User: How does this 68-residue minibinder sit on its target, a bacterial adenylate kinase?

Starting design: QLSEREIAIFFDLLRLIREILRSPDYGASFDEFRSAMDEARRESKNFSPDFLRILDNFQENLDYFFDD

Target: MVDETTPKKICLFGPQGSGKGTQAERLVGLFGVPHVSPGNIFRQAVAEGSELGLKVESIINSGSLVPDEVTNQLVKERLELEDCLDGFVLDGYPRNEVQAVALDEVSTLTHVIVIEIPDEESISRISMRRTCSNCGMTYHLQSKPSKVEGVCDSCGSELVQRDDDKPEAIRHRLNIYHQETEPLIKRYEDRGVLHRIDGRGSIDAVWERVQSCFFS

Folding the sequences together gives this model.
């Protein structure tokens, strides 16, 4: 039985194509805690007109890289809000050591879940994505195919594979994950909060494995 | 100084970035941004180092904040 009574401060790791985001959403639904990601925080900060949100927007629009210090401040301010005091699901942060050190100063995680798949599986999953050359609608050759192969259901235009969904681009992003993010896992393993989950198989099969991290 | 071609690409990308940053349903704009970056990358041997850095920063920022 899943233990729903104790605080759940959860962080998800996994390479692109691992299904990490889908599992995060299911955990959010199960525990009723906030889904925390840099993208969600940033978009809300911009919508609210906060000084920090406008600062990040200005940096991006200038063609400059958003420094870790700024990203760390966004996350810190979000996790210090009352709705995060007893739990959250953190997704897409930390991605490097500077961010991991900053997170330690803000919160103590109860569960760190690593969704693992072979690189070949990540490449296979992402490389099957297709995008309408006209309207931008997305398809997946296996899980969300168009009715007529290579043709958009909405507008009838050609479906294409974007360059960043081709294997070489995917391998490059996977190498960055292995170099910058994957070493952070050791930090959490040493603290006894790490759970390694096989990400192969169906979404539901992976979900059952993720839930098992919370059995009492 | 950016060339006329670099300036045209910069403002096209900036338009897409603004749509992504301000739209609650940004998926189509993000897909369009990625396609525009692909096209720009194919021309990259003609670009100044300063413009290449801007392209890299746009890509890295948007991937970080909005890549699923």
């Amino acid at each position: 039985m899943v233990d729903e009574t104790t605080p759940k401060k959860i962080c998800l790791f996994g390479p692109q194509g691992s299904g990490k985001g889908t599992q995060a959403e299911r955990l959010v639904g199960l525990f009723g805690v906030p889904h925390v990601s840099p993208g969600n925080i940033f978009r809300q900060a911009v919508a609210e007109g906060s000084e920090l949100g406008l600062k990040v927007e200005s940096i991006i629009n200038s063609g400059s890289l958003v420094p870790d210090e700024v990203t760390n401040q966004l996350v810190k301010e979000r996790l210090e809000l009352e709705d995060c005091l007893d739990g959250f699901v953190l997704d897409g942060y930390p991605r490097n050591e500077v961010q991991a050190v900053a997170l330690d100063e803000v919160s103590t995680l109860t569960h760190v879940i690593v969704i693992e798949i072979p690189d070949e599986e990540s490449i296979s999953r992402i490389s099957m994505r297709r995008t309408c050359s006209n309207c931008g609608m997305t398809y997946h050759l296996q899980s969300k195919p168009s009715k007529v192969e290579g043709v958009c259901d909405s507008c009838g235009s050609e479906l294409v594979q974007r360059d960043d969904d081709k294997p070489e681009a995917i391998r490059h992003r996977l190498n960055i994950y292995h170099q910058e993010t994957e070493p952070l896992i050791k930090r959490y393993e040493d603290r006894g909060v790490l759970h390694r989950i096989d990400g192969r198989g169906s979404i539901d099969a992976v979900w059952e494995r993720v839930q098992s991290c919370f059995f009492s | 100084q950016l060339s006329e071609r670099e300036i045209a690409i910069f403002f096209d990308l900036l338009r897409l970035i603004r749509e992504i940053l301000r739209s609650p349903d940004y998926g189509a704009s993000f897909d369009e941004f990625r396609s525009a970056m692909d096209e720009a990358r194919r021309e990259s041997k003609n670009f100044s180092p300063d413009f290449l850095r801007i392209l890299d920063n746009f890509q890295e920022n948007l991937d970080y904040f909005f890549d699923d």

Model: All three helices touch the target. Helix 1 rests Leu21 against target Phe42 and Glu57. Helix 2 faces a charged stretch from target Arg162 to Asp164. Helix 3 sets Phe65 among mostly nonpolar residues, including target Phe42, Val56 and Ile60, while its Asn57 and Asn61 hydrogen-bond to the backbone of a target loop.

None of these binders has been made or tested, so structures and outcomes alike are predictions. Each variant is compared with the template, meaning the best design so far.

User: What does serine 35 to leucine do?

Model: Predicted binding is stronger, and this variant becomes the template. On helix 2, Ser35 only grazes target Arg162, whereas leucine settles against target Thr131 and Ser133. Its longer, nonpolar side chain probably covers a surface that serine cannot reach.

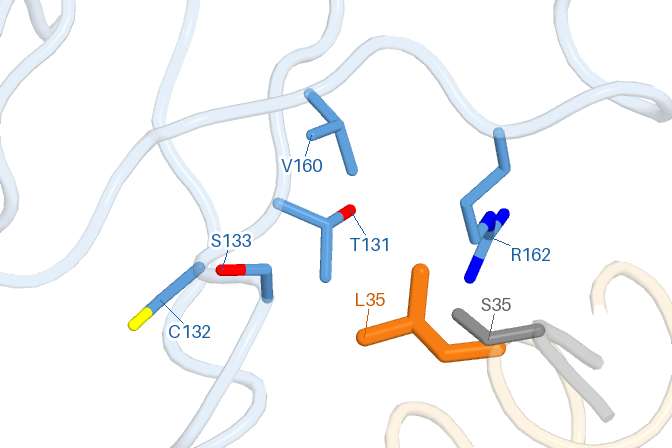
Serine 35 to leucine, with the old side chain gray, the new one orange, and target residues including Thr131, Ser133 and Arg162 blue. The close-ups each come from a single predicted structure, whose polar contacts are dashed; the text counts only contacts that most of the models share.

User: And serine 23 to asparagine?

Model: Predicted binding is about the same, so the template keeps serine. The position lies in the loop after helix 1, where neither side chain holds a lasting contact with the target.

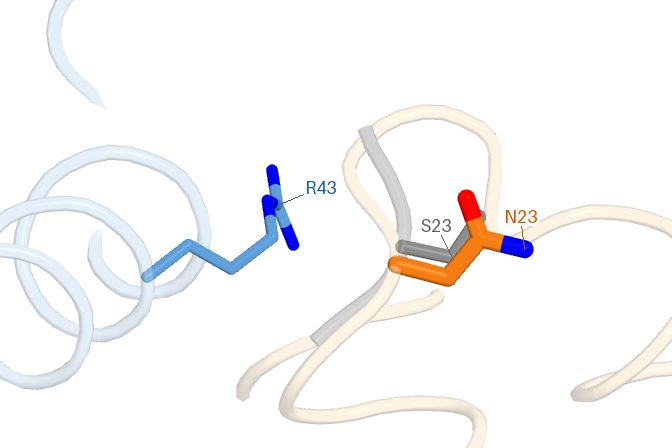
Serine 23 to asparagine, shown with target Arg43.

User: What about glutamine 59 to serine?

Model: There is little change in predicted binding, and glutamine stays. Gln59, on helix 3, merely brushes target Asp164, and serine finds no regular partner, so shortening the side chain seems to give up little.

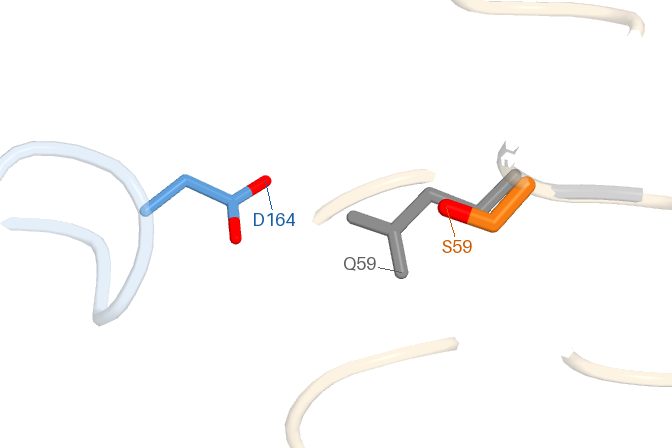
Glutamine 59 to serine, shown with target Asp164.

User: Suppose aspartate 31 to tyrosine comes together with phenylalanine 66 to tryptophan.

Model: The pair makes predicted binding much weaker, and neither is kept. Asp31, on helix 2, touches target Thr131 and Gly136 and forms a salt bridge with target Arg162. Tyrosine touches these and target Ser133, but has no charge for the bridge.

On helix 3, Phe66 lies against target Phe42 and Arg43, while the bulkier tryptophan has no stable contact. Binder Phe65 also loses target Val56. Either the lost charge pair or the disturbed packing could be responsible.

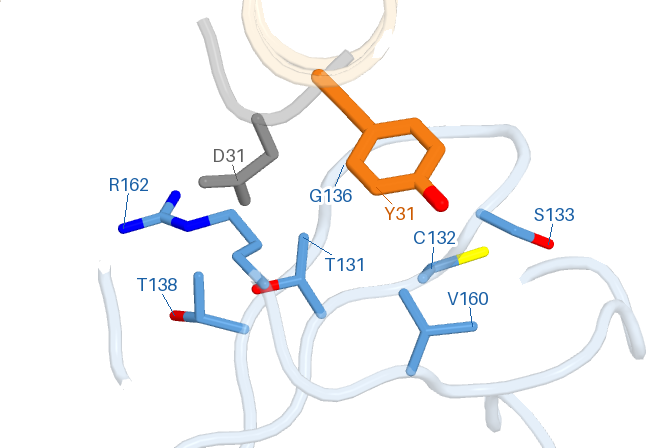
Aspartate 31 to tyrosine, with target residues including Thr131, Ser133, Gly136 and Arg162.

User: How does arginine 34 to proline fare?

Model: It gives weaker predicted binding, so arginine remains. Arg34, on helix 2, sits near the like charges of target Arg129 and Arg162, but packs against the latter and forms a salt bridge with target Asp164. Proline retains only the packing.

Elsewhere, binder Asp31 loses its bridge to target Arg162, and binder Leu21 trades target Glu57 for Ile60. The lost charge pairs probably matter, and proline, lacking a backbone amide hydrogen, may also distort the helix.

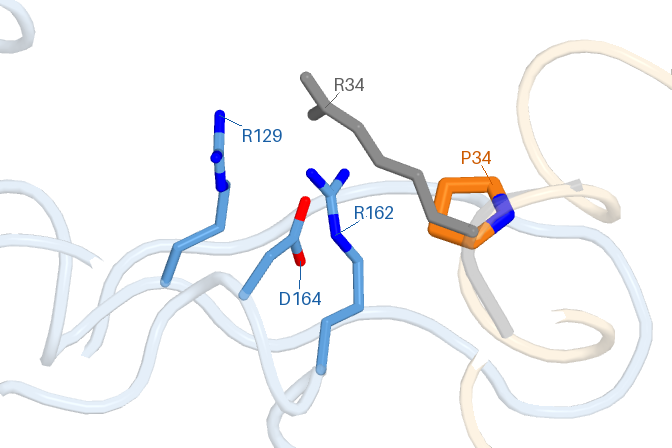
Arginine 34 to proline, with target Arg129, Arg162 and Asp164.

User: What happens with leucine 21 to histidine?

Model: Predicted binding is far weaker, and the template is unchanged. Histidine still meets target Phe42 but gives up leucine's contact with target Glu57. On helix 3, Phe65 loses target Gly39 and Phe66 loses target Arg43. A flat, polar ring seems a poor replacement for a branched hydrocarbon that may help seat these phenylalanines.

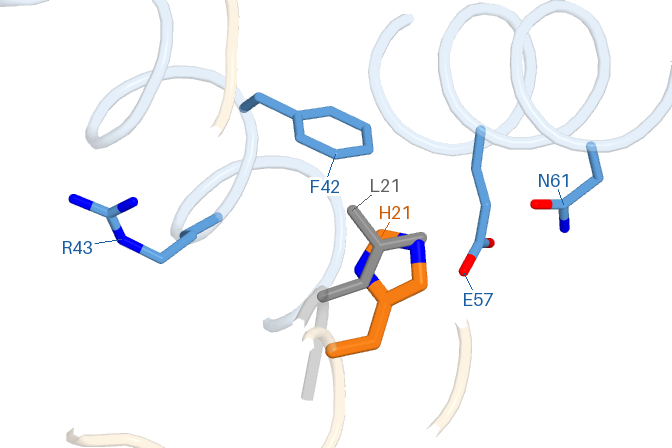
Leucine 21 to histidine, with target Phe42, Arg43, Glu57 and Asn61.

User: And aspartate 38 to alanine?

Model: Binding is predicted to be weaker, so aspartate stays. Although Asp38, on helix 2, lies near the negative charges of target Asp163 and Asp164, it rests against Asp163 and hydrogen-bonds to its backbone. Alanine keeps none of this, and binder Leu35 slips off target Ser133. The hydrogen bond and packing apparently outweigh the repulsion.

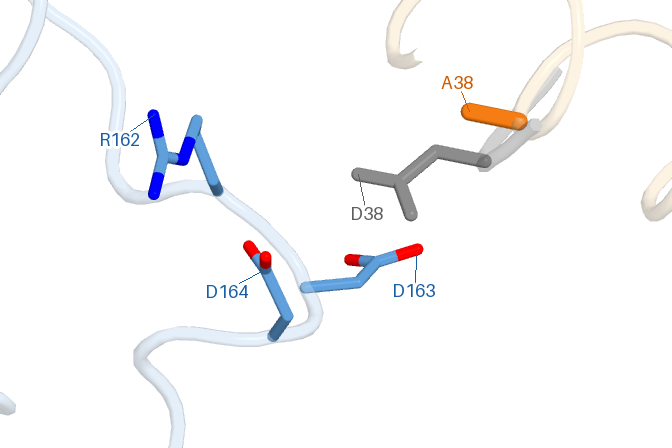
Aspartate 38 to alanine, with target Arg162, Asp163 and Asp164.

User: What does leucine 35 to phenylalanine do?

Model: Predicted binding comes out weaker, and leucine is retained. The ring keeps leucine's contacts with target Thr131 and Ser133 and adds target Cys132, Val160 and Arg162, so the contacts alone do not explain the result. A rigid ring may fit less comfortably even while touching more.

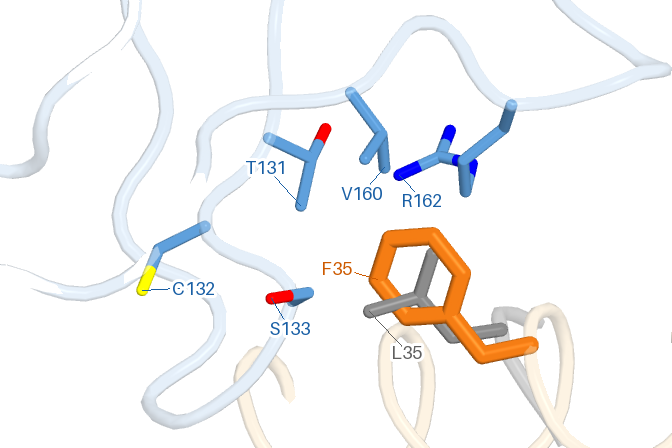
Leucine 35 to phenylalanine, with target Thr131, Cys132, Ser133, Val160 and Arg162.

User: How about isoleucine 20 to phenylalanine with asparagine 61 to leucine?

Model: Together they leave predicted binding much weaker, and both are dropped. On helix 1, Ile20 has no lasting contact, while Phe20 hydrogen-bonds through its backbone to target Arg43. Binder Asn61 lies against target Ile60 and Leu65 and hydrogen-bonds to the backbone of target Ser64 and Val66. Leucine's side chain cannot make those bonds, and sits against target Phe42 and Ile60.

Binder Leu14 and Ile17 gain target Ile60, and binder Arg18 bonds to target Asn61. However, binder Leu21 loses target Phe42 and Glu57, and binder Phe65 loses target Pro38. Losing the asparagine's hydrogen bonds is a plausible cause, though the substitutions cannot be judged separately.

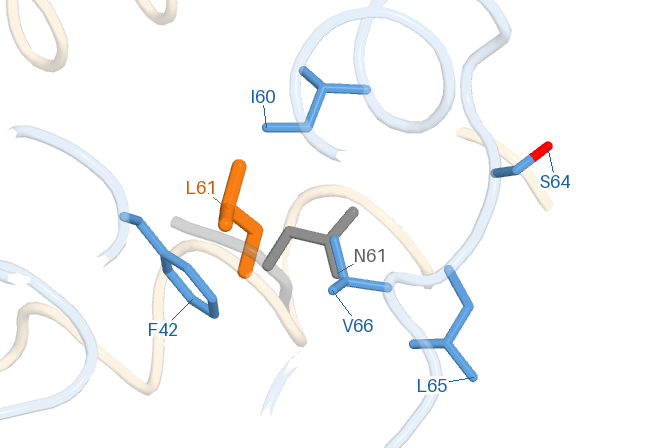
Asparagine 61 to leucine, with target Phe42, Ile60, Ser64, Leu65 and Val66.

User: What comes of arginine 34 to glutamine?

Model: The result is weaker predicted binding, so the template keeps arginine. Glutamine removes the like-charge pairings and lies against target Arg162 and Asp164, but a hydrogen bond replaces the salt bridge to Asp164. Since both glutamine and proline lose that bridge, a positive charge here seems worth its unfavorable neighbors.

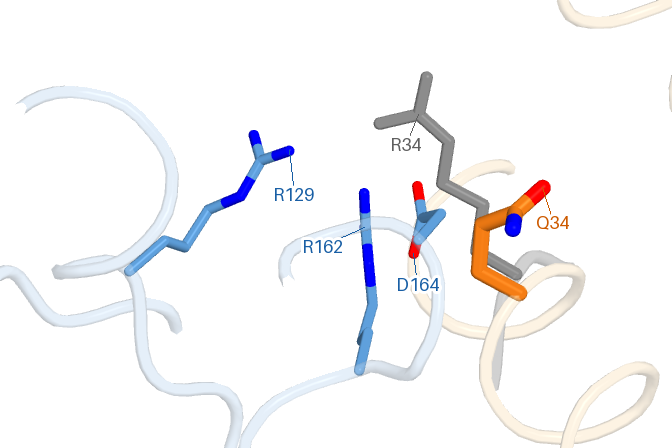
Arginine 34 to glutamine, with target Arg129, Arg162 and Asp164.

User: And isoleucine 20 to glutamate plus leucine 35 to tyrosine?

Model: Predicted binding is far weaker, and neither carries forward. Position 20 has no persistent target contact with either residue. Tyrosine at 35 keeps target Ser133 but loses Thr131. That fits the idea that rings suit this spot poorly, but glutamate might also unsettle the binder's own fold, so the cause remains open.

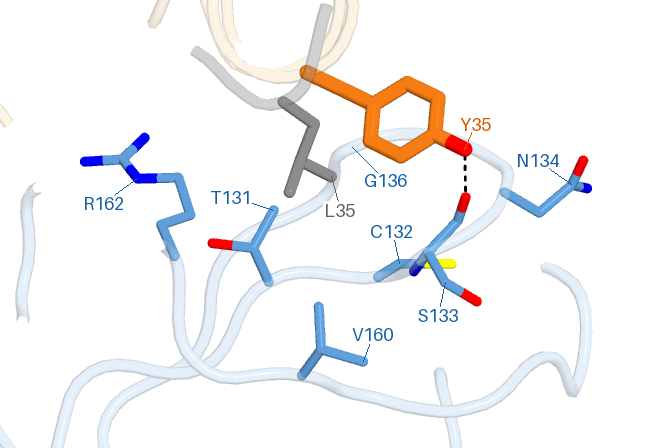
Leucine 35 to tyrosine, with target residues including Thr131, Ser133 and Val160.

User: What about proline 24 to aspartate?

Model: Predicted binding hardly moves, and proline stays. Neither residue engages the target steadily from this loop position, which may be why the added charge makes so little difference.

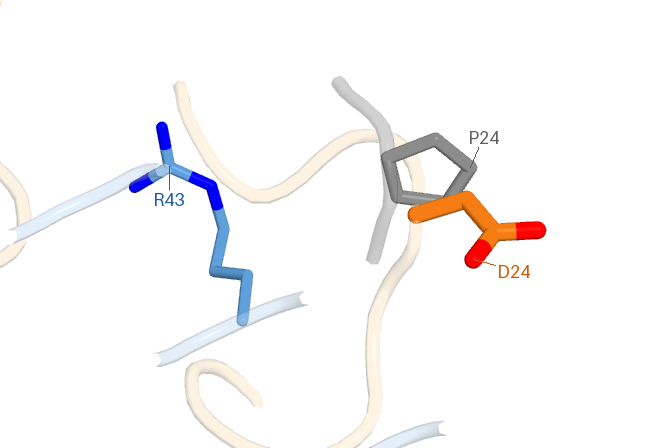
Proline 24 to aspartate, shown with target Arg43.

User: How does serine 23 to glycine fare?

Model: It yields stronger predicted binding and joins Leu35 in the template. Where serine has no lasting contact, glycine's backbone hydrogen-bonds to target Arg43, as does the backbone of binder Leu21 now. Binder Phe58 also gains target Asn61, and binder Phe66 gains target Gly39.

Glycine allows backbone angles that are difficult for most residues, and may let the loop turn toward the arginine. That would fit asparagine making no difference here, since the new bond comes from the main chain.

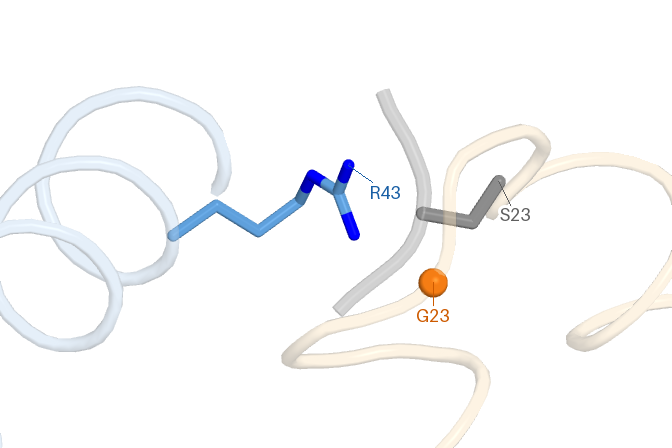
Serine 23 to glycine, shown with target Arg43.

User: What does tyrosine 64 to phenylalanine do?

Model: Predicted binding is essentially unchanged, so tyrosine remains. Both rings reach from helix 3 to target Pro38, Thr71 and Arg95, and both residues bond to Arg95 through their backbone. Removing the hydroxyl turns a hydrogen bond with target Gln99 into simple packing, which suggests that the ring does most of the work.

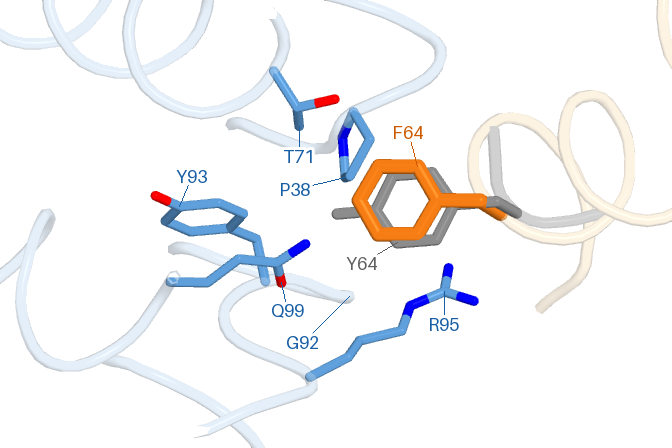
Tyrosine 64 to phenylalanine, with target residues including Pro38, Thr71, Arg95 and Gln99.

User: And tyrosine 26 to proline with aspartate 31 to asparagine?

Model: With this pair predicted binding is stronger, and both enter the template. Proline keeps tyrosine's contact with target Arg43 and sits at the start of helix 2, where prolines are generally tolerated.

In the outgoing template, Asp31 touches target Gly136 and forms a salt bridge with target Arg162. Asparagine gives up the bridge, rests against target Thr131 and Gly136, and hydrogen-bonds to target Thr138, Arg162 and the Gly136 backbone. Its amide can both donate and accept hydrogen bonds, which probably suits these mixed partners.

Binder Ala28, Glu32 and Leu35 also gain target Gly136, Cys135 and Val160 respectively, and binder Arg34 is no longer close to target Arg129. Helix 2 appears better seated, though neither substitution can take the credit alone.

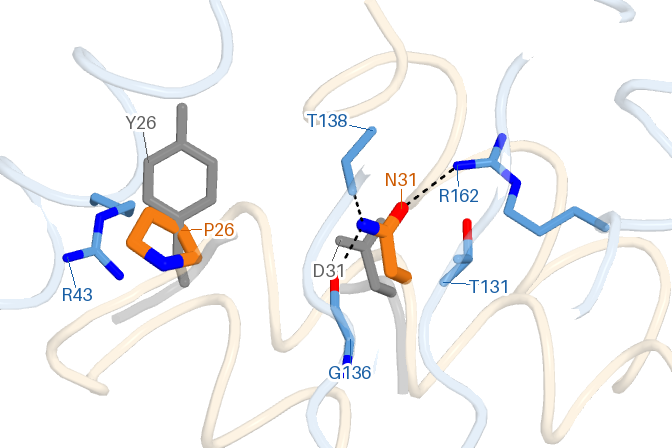
Aspartate 31 to asparagine and tyrosine 26 to proline, with target Arg43, Thr131, Gly136, Thr138 and Arg162.

User: Which design is best overall?

Model: It is the one combining serine 23 to glycine, tyrosine 26 to proline, aspartate 31 to asparagine and serine 35 to leucine. Its predicted binding is much stronger than the starting design's, and its interface is modelled with confidence.

Final design: QLSEREIAIFFDLLRLIREILRGPDPGASFNEFRLAMDEARRESKNFSPDFLRILDNFQENLDYFFDD

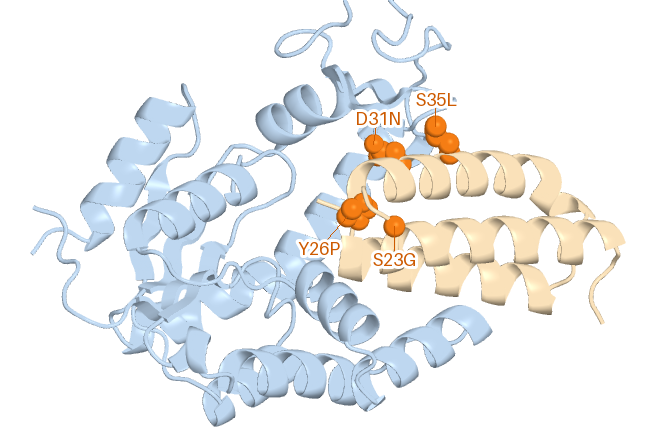
The whole final complex, with the target pale blue, the binder pale orange and the side chains that differ from the start as orange spheres.

User: What does this target want from a binder?

Model: Around target Phe42, the predictions favor nonpolar packing from binder Leu21, with Phe65 and Phe66 alongside and either tyrosine or phenylalanine at 64. The amides of binder Asn57 and Asn61 hold the neighboring target backbone, although neither is changed in isolation.

On helix 2, they favor leucine at 35, arginine at 34 to pair with target Asp164, and aspartate at 38 to bond to the backbone of target Asp163. Proline at 26 and asparagine at 31 are favored as a pair. Glycine at 23 appears to offer the loop's backbone to target Arg43, while binder positions 24 and 59 tolerate the substitutions tried.

The predictions argue against histidine at 21, proline or glutamine at 34, aromatic rings at 35 and alanine at 38. Tyrosine at 31, tryptophan at 66, leucine at 61 and phenylalanine or glutamate at 20 are suspect, but appear only in paired substitutions. Overall, the predictions favor a close fit and well-placed polar bonds over added bulk, even where keeping those bonds leaves like charges near each other.